A methionine stands out from a beta strand at this binding site, flanked by other hydrophobic side chains and by a loop bearing a histidine and an aspartate. The target is a RelE/ParE family toxin of a type II toxin-antitoxin system from Streptomycetaceae, or possibly one domain of it.

Target sequence: MTDRLTYRLKYDAAAQAVHDALPGPVSELLTRGMAAACEDPLRATEPYGHEDPVMRMVVTERAFAVVLAGHRLRTITVLHISHLD

The starting design is a helical minibinder of 75 residues: SKMILKYIKKKYKELFKSLTKVIKEKDASEDAIDYAEDTLSKVKKIIKAGKEKDFQDAINTLSNLQLLLNILQSR

Predicted starting complex, target first:
């Protein structure tokens, strides 16, 4: 088992507003997905677009978030959130 | 082929210009700046080397850069 540095979660202001406006159950599910991404960014995310280690998405049944996995800064930066309903 | 490289060069120049502008205008995060710089540099290297085996990777990278640009512009 190697280094267990947790990534820090950061929001673009527009994405924060969208997350805050989600229905409670949807918001909670997405938050758990974000937490998992902070623990293990590549395992807990999917590529957004073509495969690469940085431009990822956090996918739940009810929403997805486009994130940048900043491995140098150890951040997950949330750029965009789509409610799937 | 020469047509594919021409497309890659054109798209690179377009994205370099647009991303440079949007990053400044939208006060993009440090992570977005790092990603854009690293991936633009990668594509520039592929263009300079001109090896056909790398052209699909360049196209895929440019596609992801276009997705980033779209997100930043929509803010």
């Amino acid at each position: 088992m190697t280094d267990r540095l947790t990534y820090r979660l950061k929001y673009d202001a527009a994405a924060q507003a969208v997350h805050d406006a989600l229905p409670g159950p949807v918001s909670e599910l997405l938050t758990r997905g974000m937490a998992a991404a902070c623990e293990d960014p590549l395992r807990a995310t999917e590529p957004y677009g073509h495969e690469d280690p940085v431009m990822r998405m956090v996918v739940t049944e009810r929403a997805f978030a486009v994130v940048l996995a900043g491995h140098r800064l150890r951040t997950i930066t949330v750029l965009h959130i789509s409610h799937l309903d | 082929s020469k047509m594919i490289l021409k497309y890659i060069k054109k798209k690179y120049k377009e994205l370099f210009k647009s991303l440079t502008k949007v990053i400044k205008e939208k006060d993009a995060s440090e992570d977005a700046i790092d990603y854009a710089e690293d991936t633009l540099s990668k594509v520039k290297k592929i263009i300079k080397a001109g090896k056909e085996k790398d052209f699909q990777d360049a196209i895929n990278t440019l596609s992801n850069l276009q997705l980033l640009l779209n997100i930043l512009q929509s803010r």

Every structure here, and every gain, loss or tie, is computed rather than measured. Each variant makes one swap in the working design, the best binder so far.

Swapping asparagine 64 to serine, in helix 3, is expected to give a much weaker binder. Asn64 lies against the target's His50 and hydrogen bonds to that residue's backbone and to target Asp52. Serine is probably too short to span these partners, and the variant cannot be placed reliably on the target.

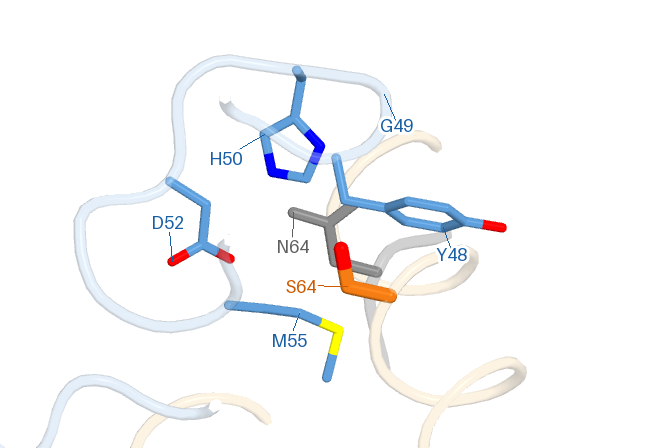
Asparagine 64 (gray) to serine (orange), with target residues including His50 and Asp52 in blue. Dashes in these pictures mark polar contacts in a single prediction; a bond that most other predictions lack is treated as absent in the text.

A much weaker binder is also expected from tyrosine 35 to valine, in helix 2. Tyr35 rests on the target's Asp52, Val54 and Met55 and hydrogen bonds to the aspartate. No dependable complex emerges with valine, which has neither the broad ring nor the hydroxyl.

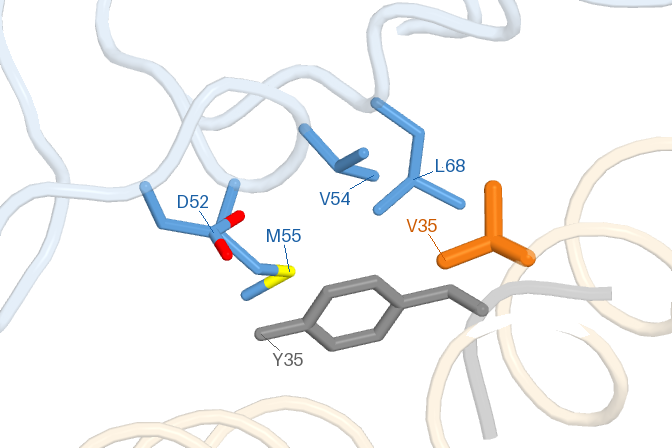
Tyrosine 35 to valine, beside target Asp52, Val54 and Met55.

With leucine 67 changed to valine, in helix 3, the design is expected to be a weaker binder. Leu67 touches the target's Tyr48 and Met55. The variant's placement is uncertain, but valine may fall short of this patch, and its beta branch suits a helix less well.

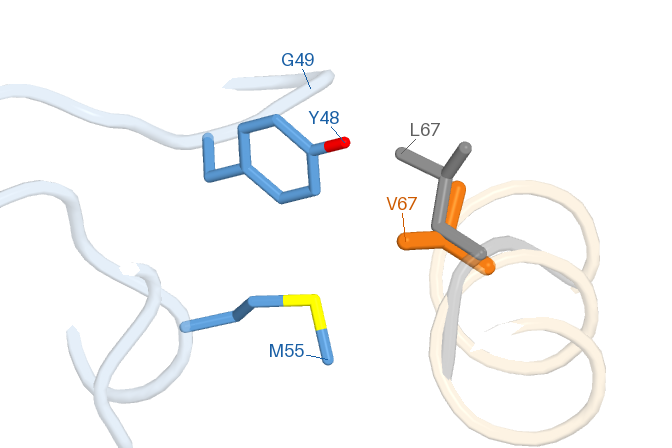
Leucine 67 to valine, near target Tyr48, Gly49 and Met55.

Asparagine 60 to serine, earlier in the same helix, is expected to make a weaker binder. Asn60 leans on the target's His50. The smaller serine plausibly gives up that contact, though the modelled complex is too uncertain to show it.

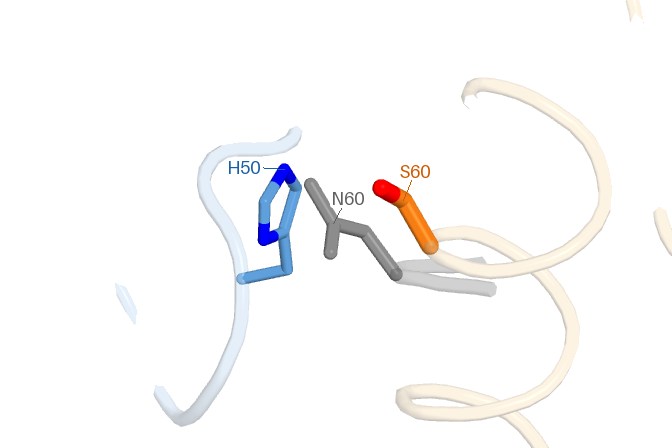
Asparagine 60 to serine, with target His50.

Changing asparagine 60 to glutamate leaves expected binding about the same, so asparagine stays. Glu60 meets the target's His50 as Asn60 does, which suggests that this contact does not require an amide.

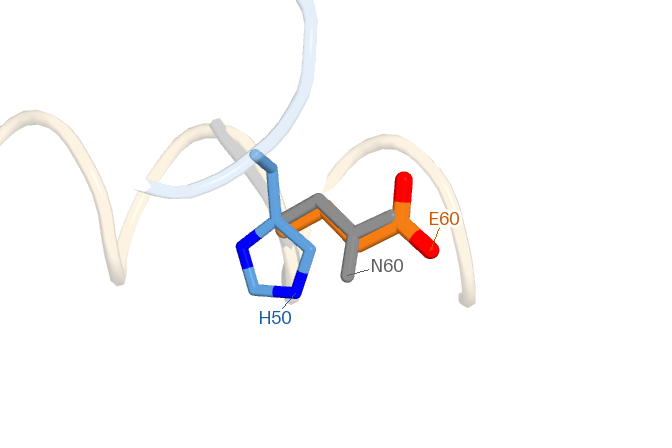
Asparagine 60 to glutamate, next to target His50.

The variant taking asparagine 60 to histidine is expected to be a weaker binder. A defined contact with the target's His50 gives way to an unsettled binding mode. Taken together, the swaps here suggest a preference for a flexible polar side chain, longer than serine and slimmer than a ring.

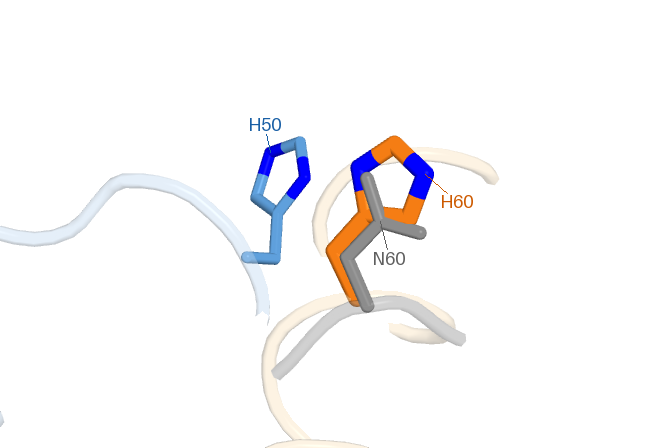
Asparagine 60 to histidine, alongside target His50.

Aspartate 31 to asparagine, in helix 2, is expected to make a much stronger binder, and this variant becomes the working design. Asp31 sits against the target's Leu68 and hydrogen bonds to its Thr75 and Thr77. Asn31 keeps the leucine contact and the Thr77 bond, packs against that threonine too, and bonds to the backbone of Thr75. The likely advantage is that an amide can donate a hydrogen bond to a backbone carbonyl and costs less to bury than a charge. The gain comes despite a lost salt bridge between binder Glu30 and target Arg72.

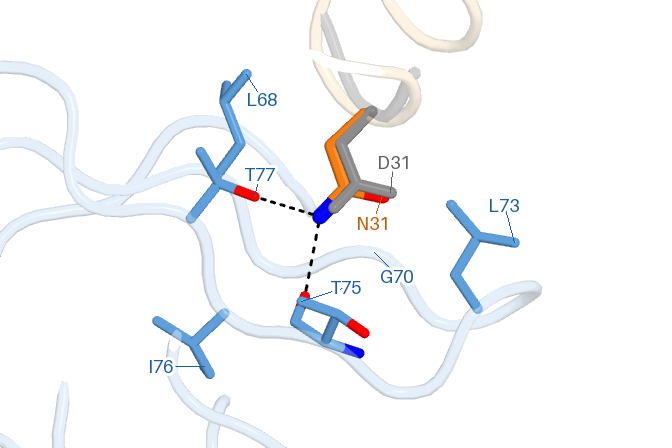
Aspartate 31 to asparagine, among target Leu68, Thr75 and Thr77.

Replacing tyrosine 12 with arginine, in helix 1, is expected to give a comparable binder, and the swap is set aside. Neither side chain makes lasting contact with the target.

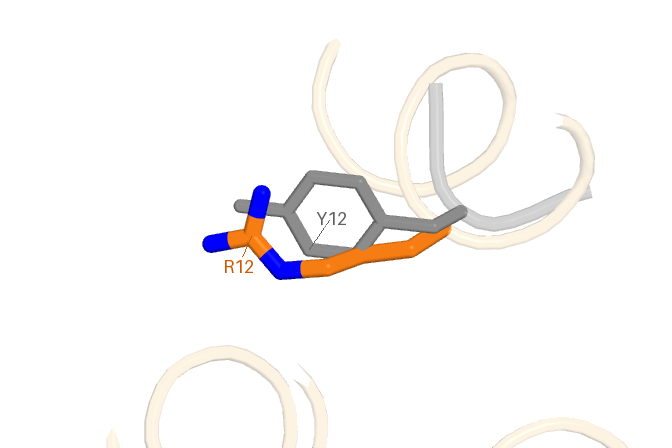
Tyrosine 12 to arginine, with no target residue near enough to draw.

Isoleucine 71 to tyrosine, in helix 3, makes little difference to expected binding and is not kept. Ile71 packs against the target's Val66 and Leu79. Tyr71 trades Val66 for target Asp12 and hydrogen bonds to that aspartate and the Leu79 backbone, while binder Leu67 gains contact with target Met55. The new bonds may only repay the cost of stripping water from polar groups.

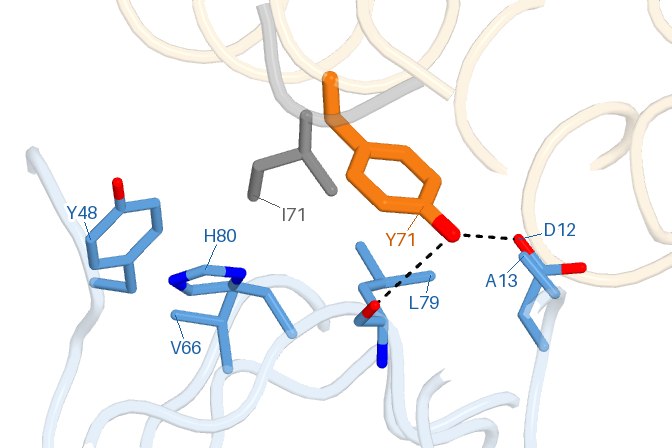
Isoleucine 71 to tyrosine, with target Asp12, Val66 and Leu79.

When asparagine 64 goes to glutamate, the result is expected to be a much weaker binder. Asn64 bonds to the target's Asp52 and His50 backbone, whereas the variant finds no convincing fit. Glutamate cannot act as a donor and would probably repel the aspartate. Alongside the serine result, this points to a need for both reach and a hydrogen bond donor.

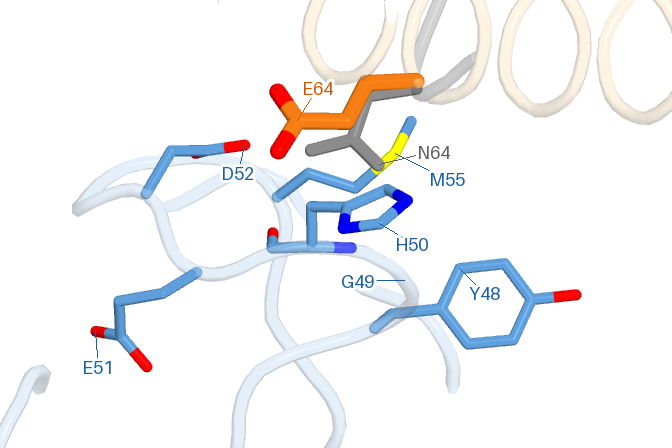
Asparagine 64 to glutamate, laid onto the earlier design's pose near target His50, Glu51 and Asp52.

Swapping the binder's leucine 68 to tryptophan, in helix 3, is expected to yield a far weaker binder. The leucine nestles against the target's Met55. The large indole may not fit there, although the variant has no trustworthy bound structure to confirm it.

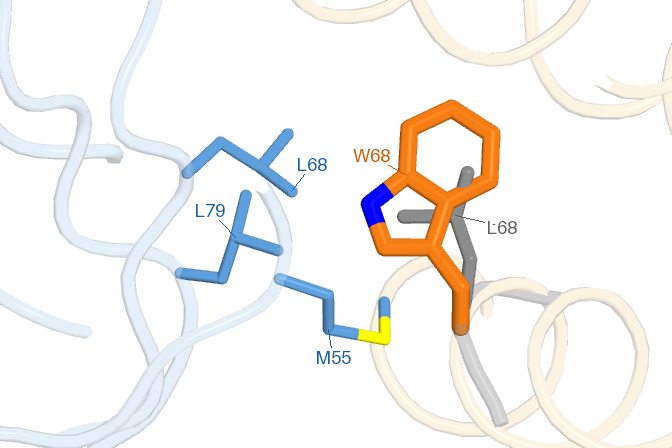
Binder leucine 68 to tryptophan, overlaid on the earlier design's pose with target Met55, Leu68 and Leu79.

Isoleucine 4 to glutamate, in helix 1, is expected to give a stronger binder and joins the working design. Neither residue steadily touches the target, so contacts do not explain the gain. Glutamate might stabilize this lysine-rich helix by offsetting its positive charge.

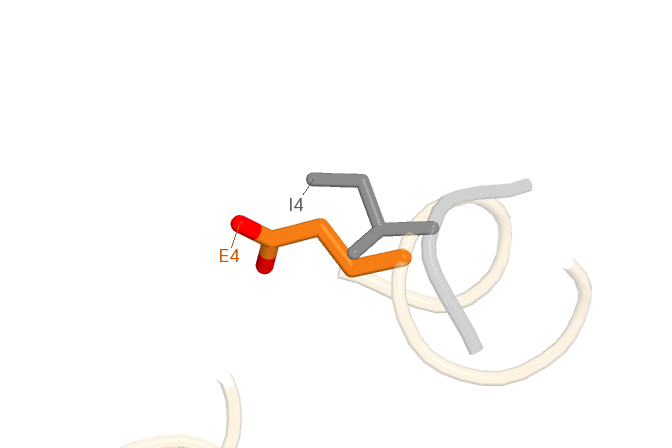
Isoleucine 4 to glutamate, with no target residue in drawing range.

With serine 18 changed to alanine, also in helix 1, the binder is expected to be about as strong as before, and serine is retained. Neither residue engages the target in a sustained way.

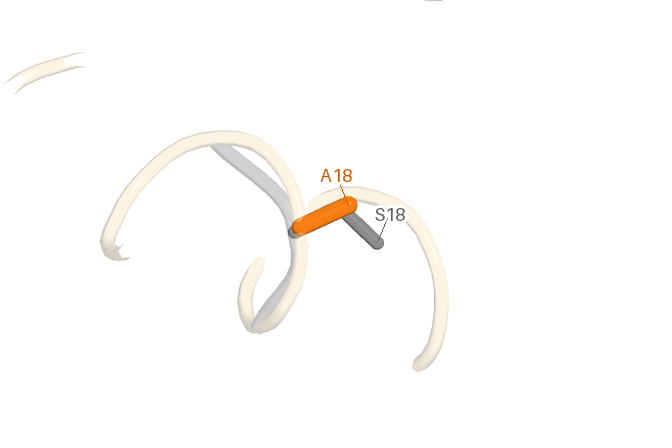
Serine 18 to alanine, with no target residue close enough to show.

A weaker binder is expected from asparagine 31 to serine. Ser31 still touches the target's Leu68 and hydrogen bonds to its Thr77, but the bond to the target's Thr75 backbone is gone. Aspartate lacks that bond too, which supports the idea that it underlies the advantage of asparagine.

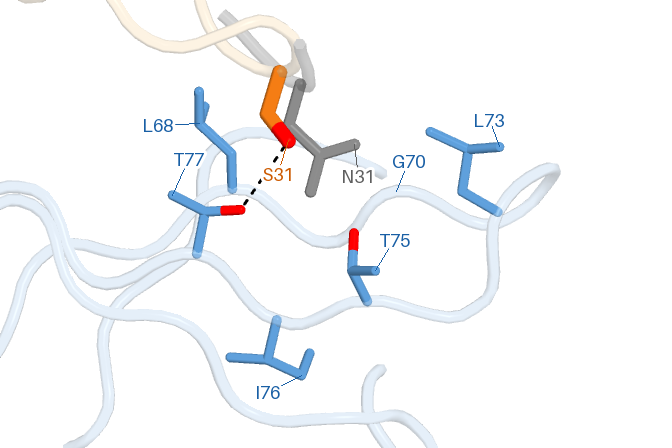
Asparagine 31 to serine, facing target Leu68, Thr75 and Thr77.

Aspartate 27 to glycine, in the loop before helix 2, is expected to make a stronger binder and is carried forward. Neither residue holds a contact with the target, and binder Arg75 loses its salt bridge to target Asp12, so the interface offers no explanation. Glycine may let the loop turn more easily.

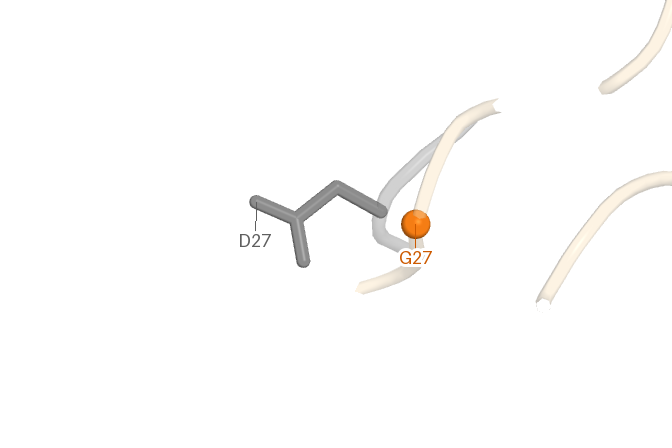
Aspartate 27 to glycine, with no target residue near enough to appear.

Returning asparagine 31 to aspartate is expected to give a weaker binder, so asparagine remains. Asp31 hydrogen bonds to the target's Thr75 and Thr77 but loses the backbone bond. Salt bridges reappear from binder Glu30 to target Arg72 and from binder Arg75 to target Asp12, yet they apparently do not compensate.

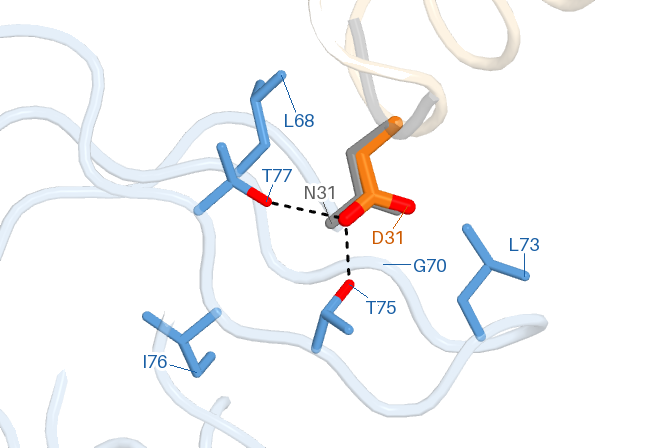
Asparagine 31 to aspartate, against target Leu68, Thr75 and Thr77.

Alanine 36 to valine, in helix 2, is expected to produce a similar binder and is not adopted. Neither residue has a persistent target partner. Binder Leu67 picks up contact with the target's Met55, without evident benefit.

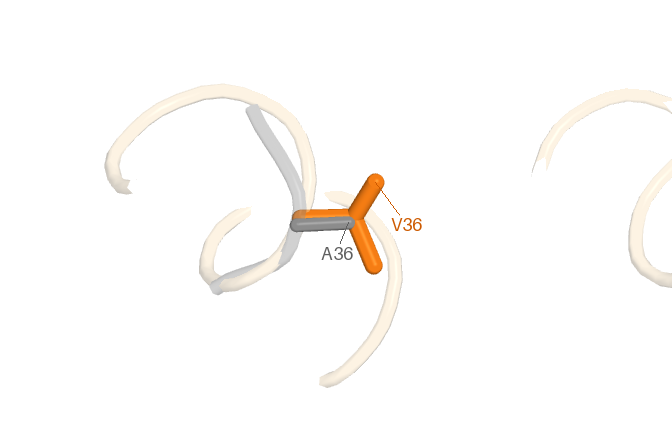
Alanine 36 to valine, with no target residue close enough to draw.

Changing the binder's leucine 68 to serine is expected to make a much weaker binder. Ser68 still touches the target's Met55, and binder Arg75 regains its salt bridge to target Asp12, so the contacts alone do not account for the loss. Serine probably buries much less hydrophobic surface. Given the tryptophan result, the position seems to need a nonpolar side chain of about leucine's size.

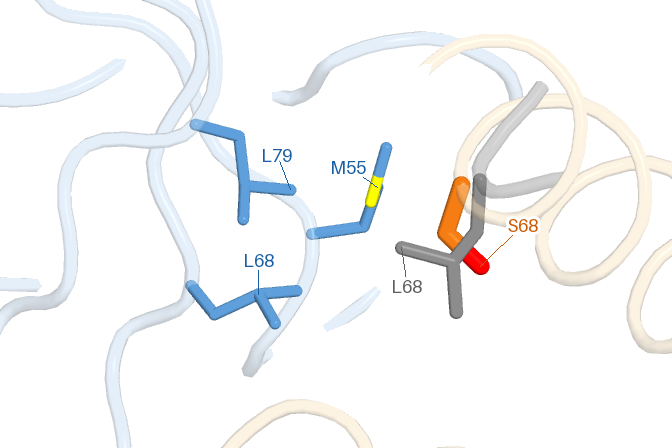
Binder leucine 68 to serine, with target Met55, Leu68 and Leu79.

The best design overall combines isoleucine 4 to glutamate, aspartate 27 to glycine and aspartate 31 to asparagine. It is expected to be a much stronger binder than the start, and its interface is predicted with confidence.

Final sequence: SKMELKYIKKKYKELFKSLTKVIKEKGASENAIDYAEDTLSKVKKIIKAGKEKDFQDAINTLSNLQLLLNILQSR

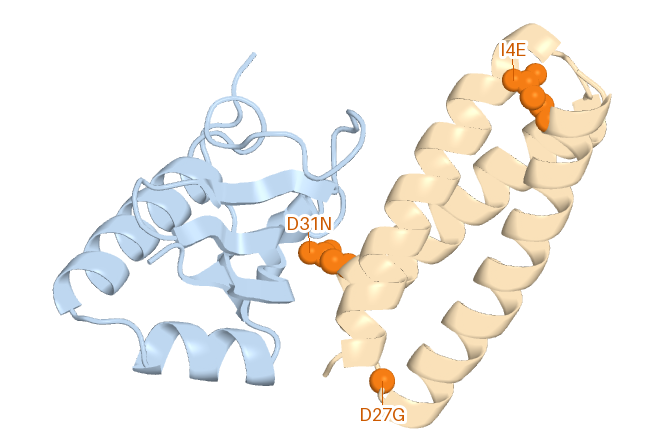
The final complex, with the target pale blue, the binder pale orange and the side chains that differ from the start as orange spheres.

Against this target, the predictions favor neutral hydrogen bond donors around a closely fitted hydrophobic patch, all presented by helices 2 and 3. Binder Asn31 suits the target's Thr75 backbone and Thr77, and binder Asn64 suits its His50 backbone and Asp52. Binder Tyr35 adds a hydroxyl for that same aspartate and a ring for target Val54 and Met55. Leucines at binder positions 67 and 68 cover target Tyr48 and Met55. There is more latitude at binder position 60, which accepts asparagine or glutamate, and at 71, which accepts isoleucine or tyrosine. Away from the interface, the binder's Glu4 and Gly27 are favored.

The predictions argue against acidic side chains at binder positions 31 and 64, shortened ones at 31, 35, 60, 64, 67 and 68, and bulky rings at 60 and 68. Extra salt bridges are not predicted to make up for losing the backbone hydrogen bond at 31 or the leucine at 68.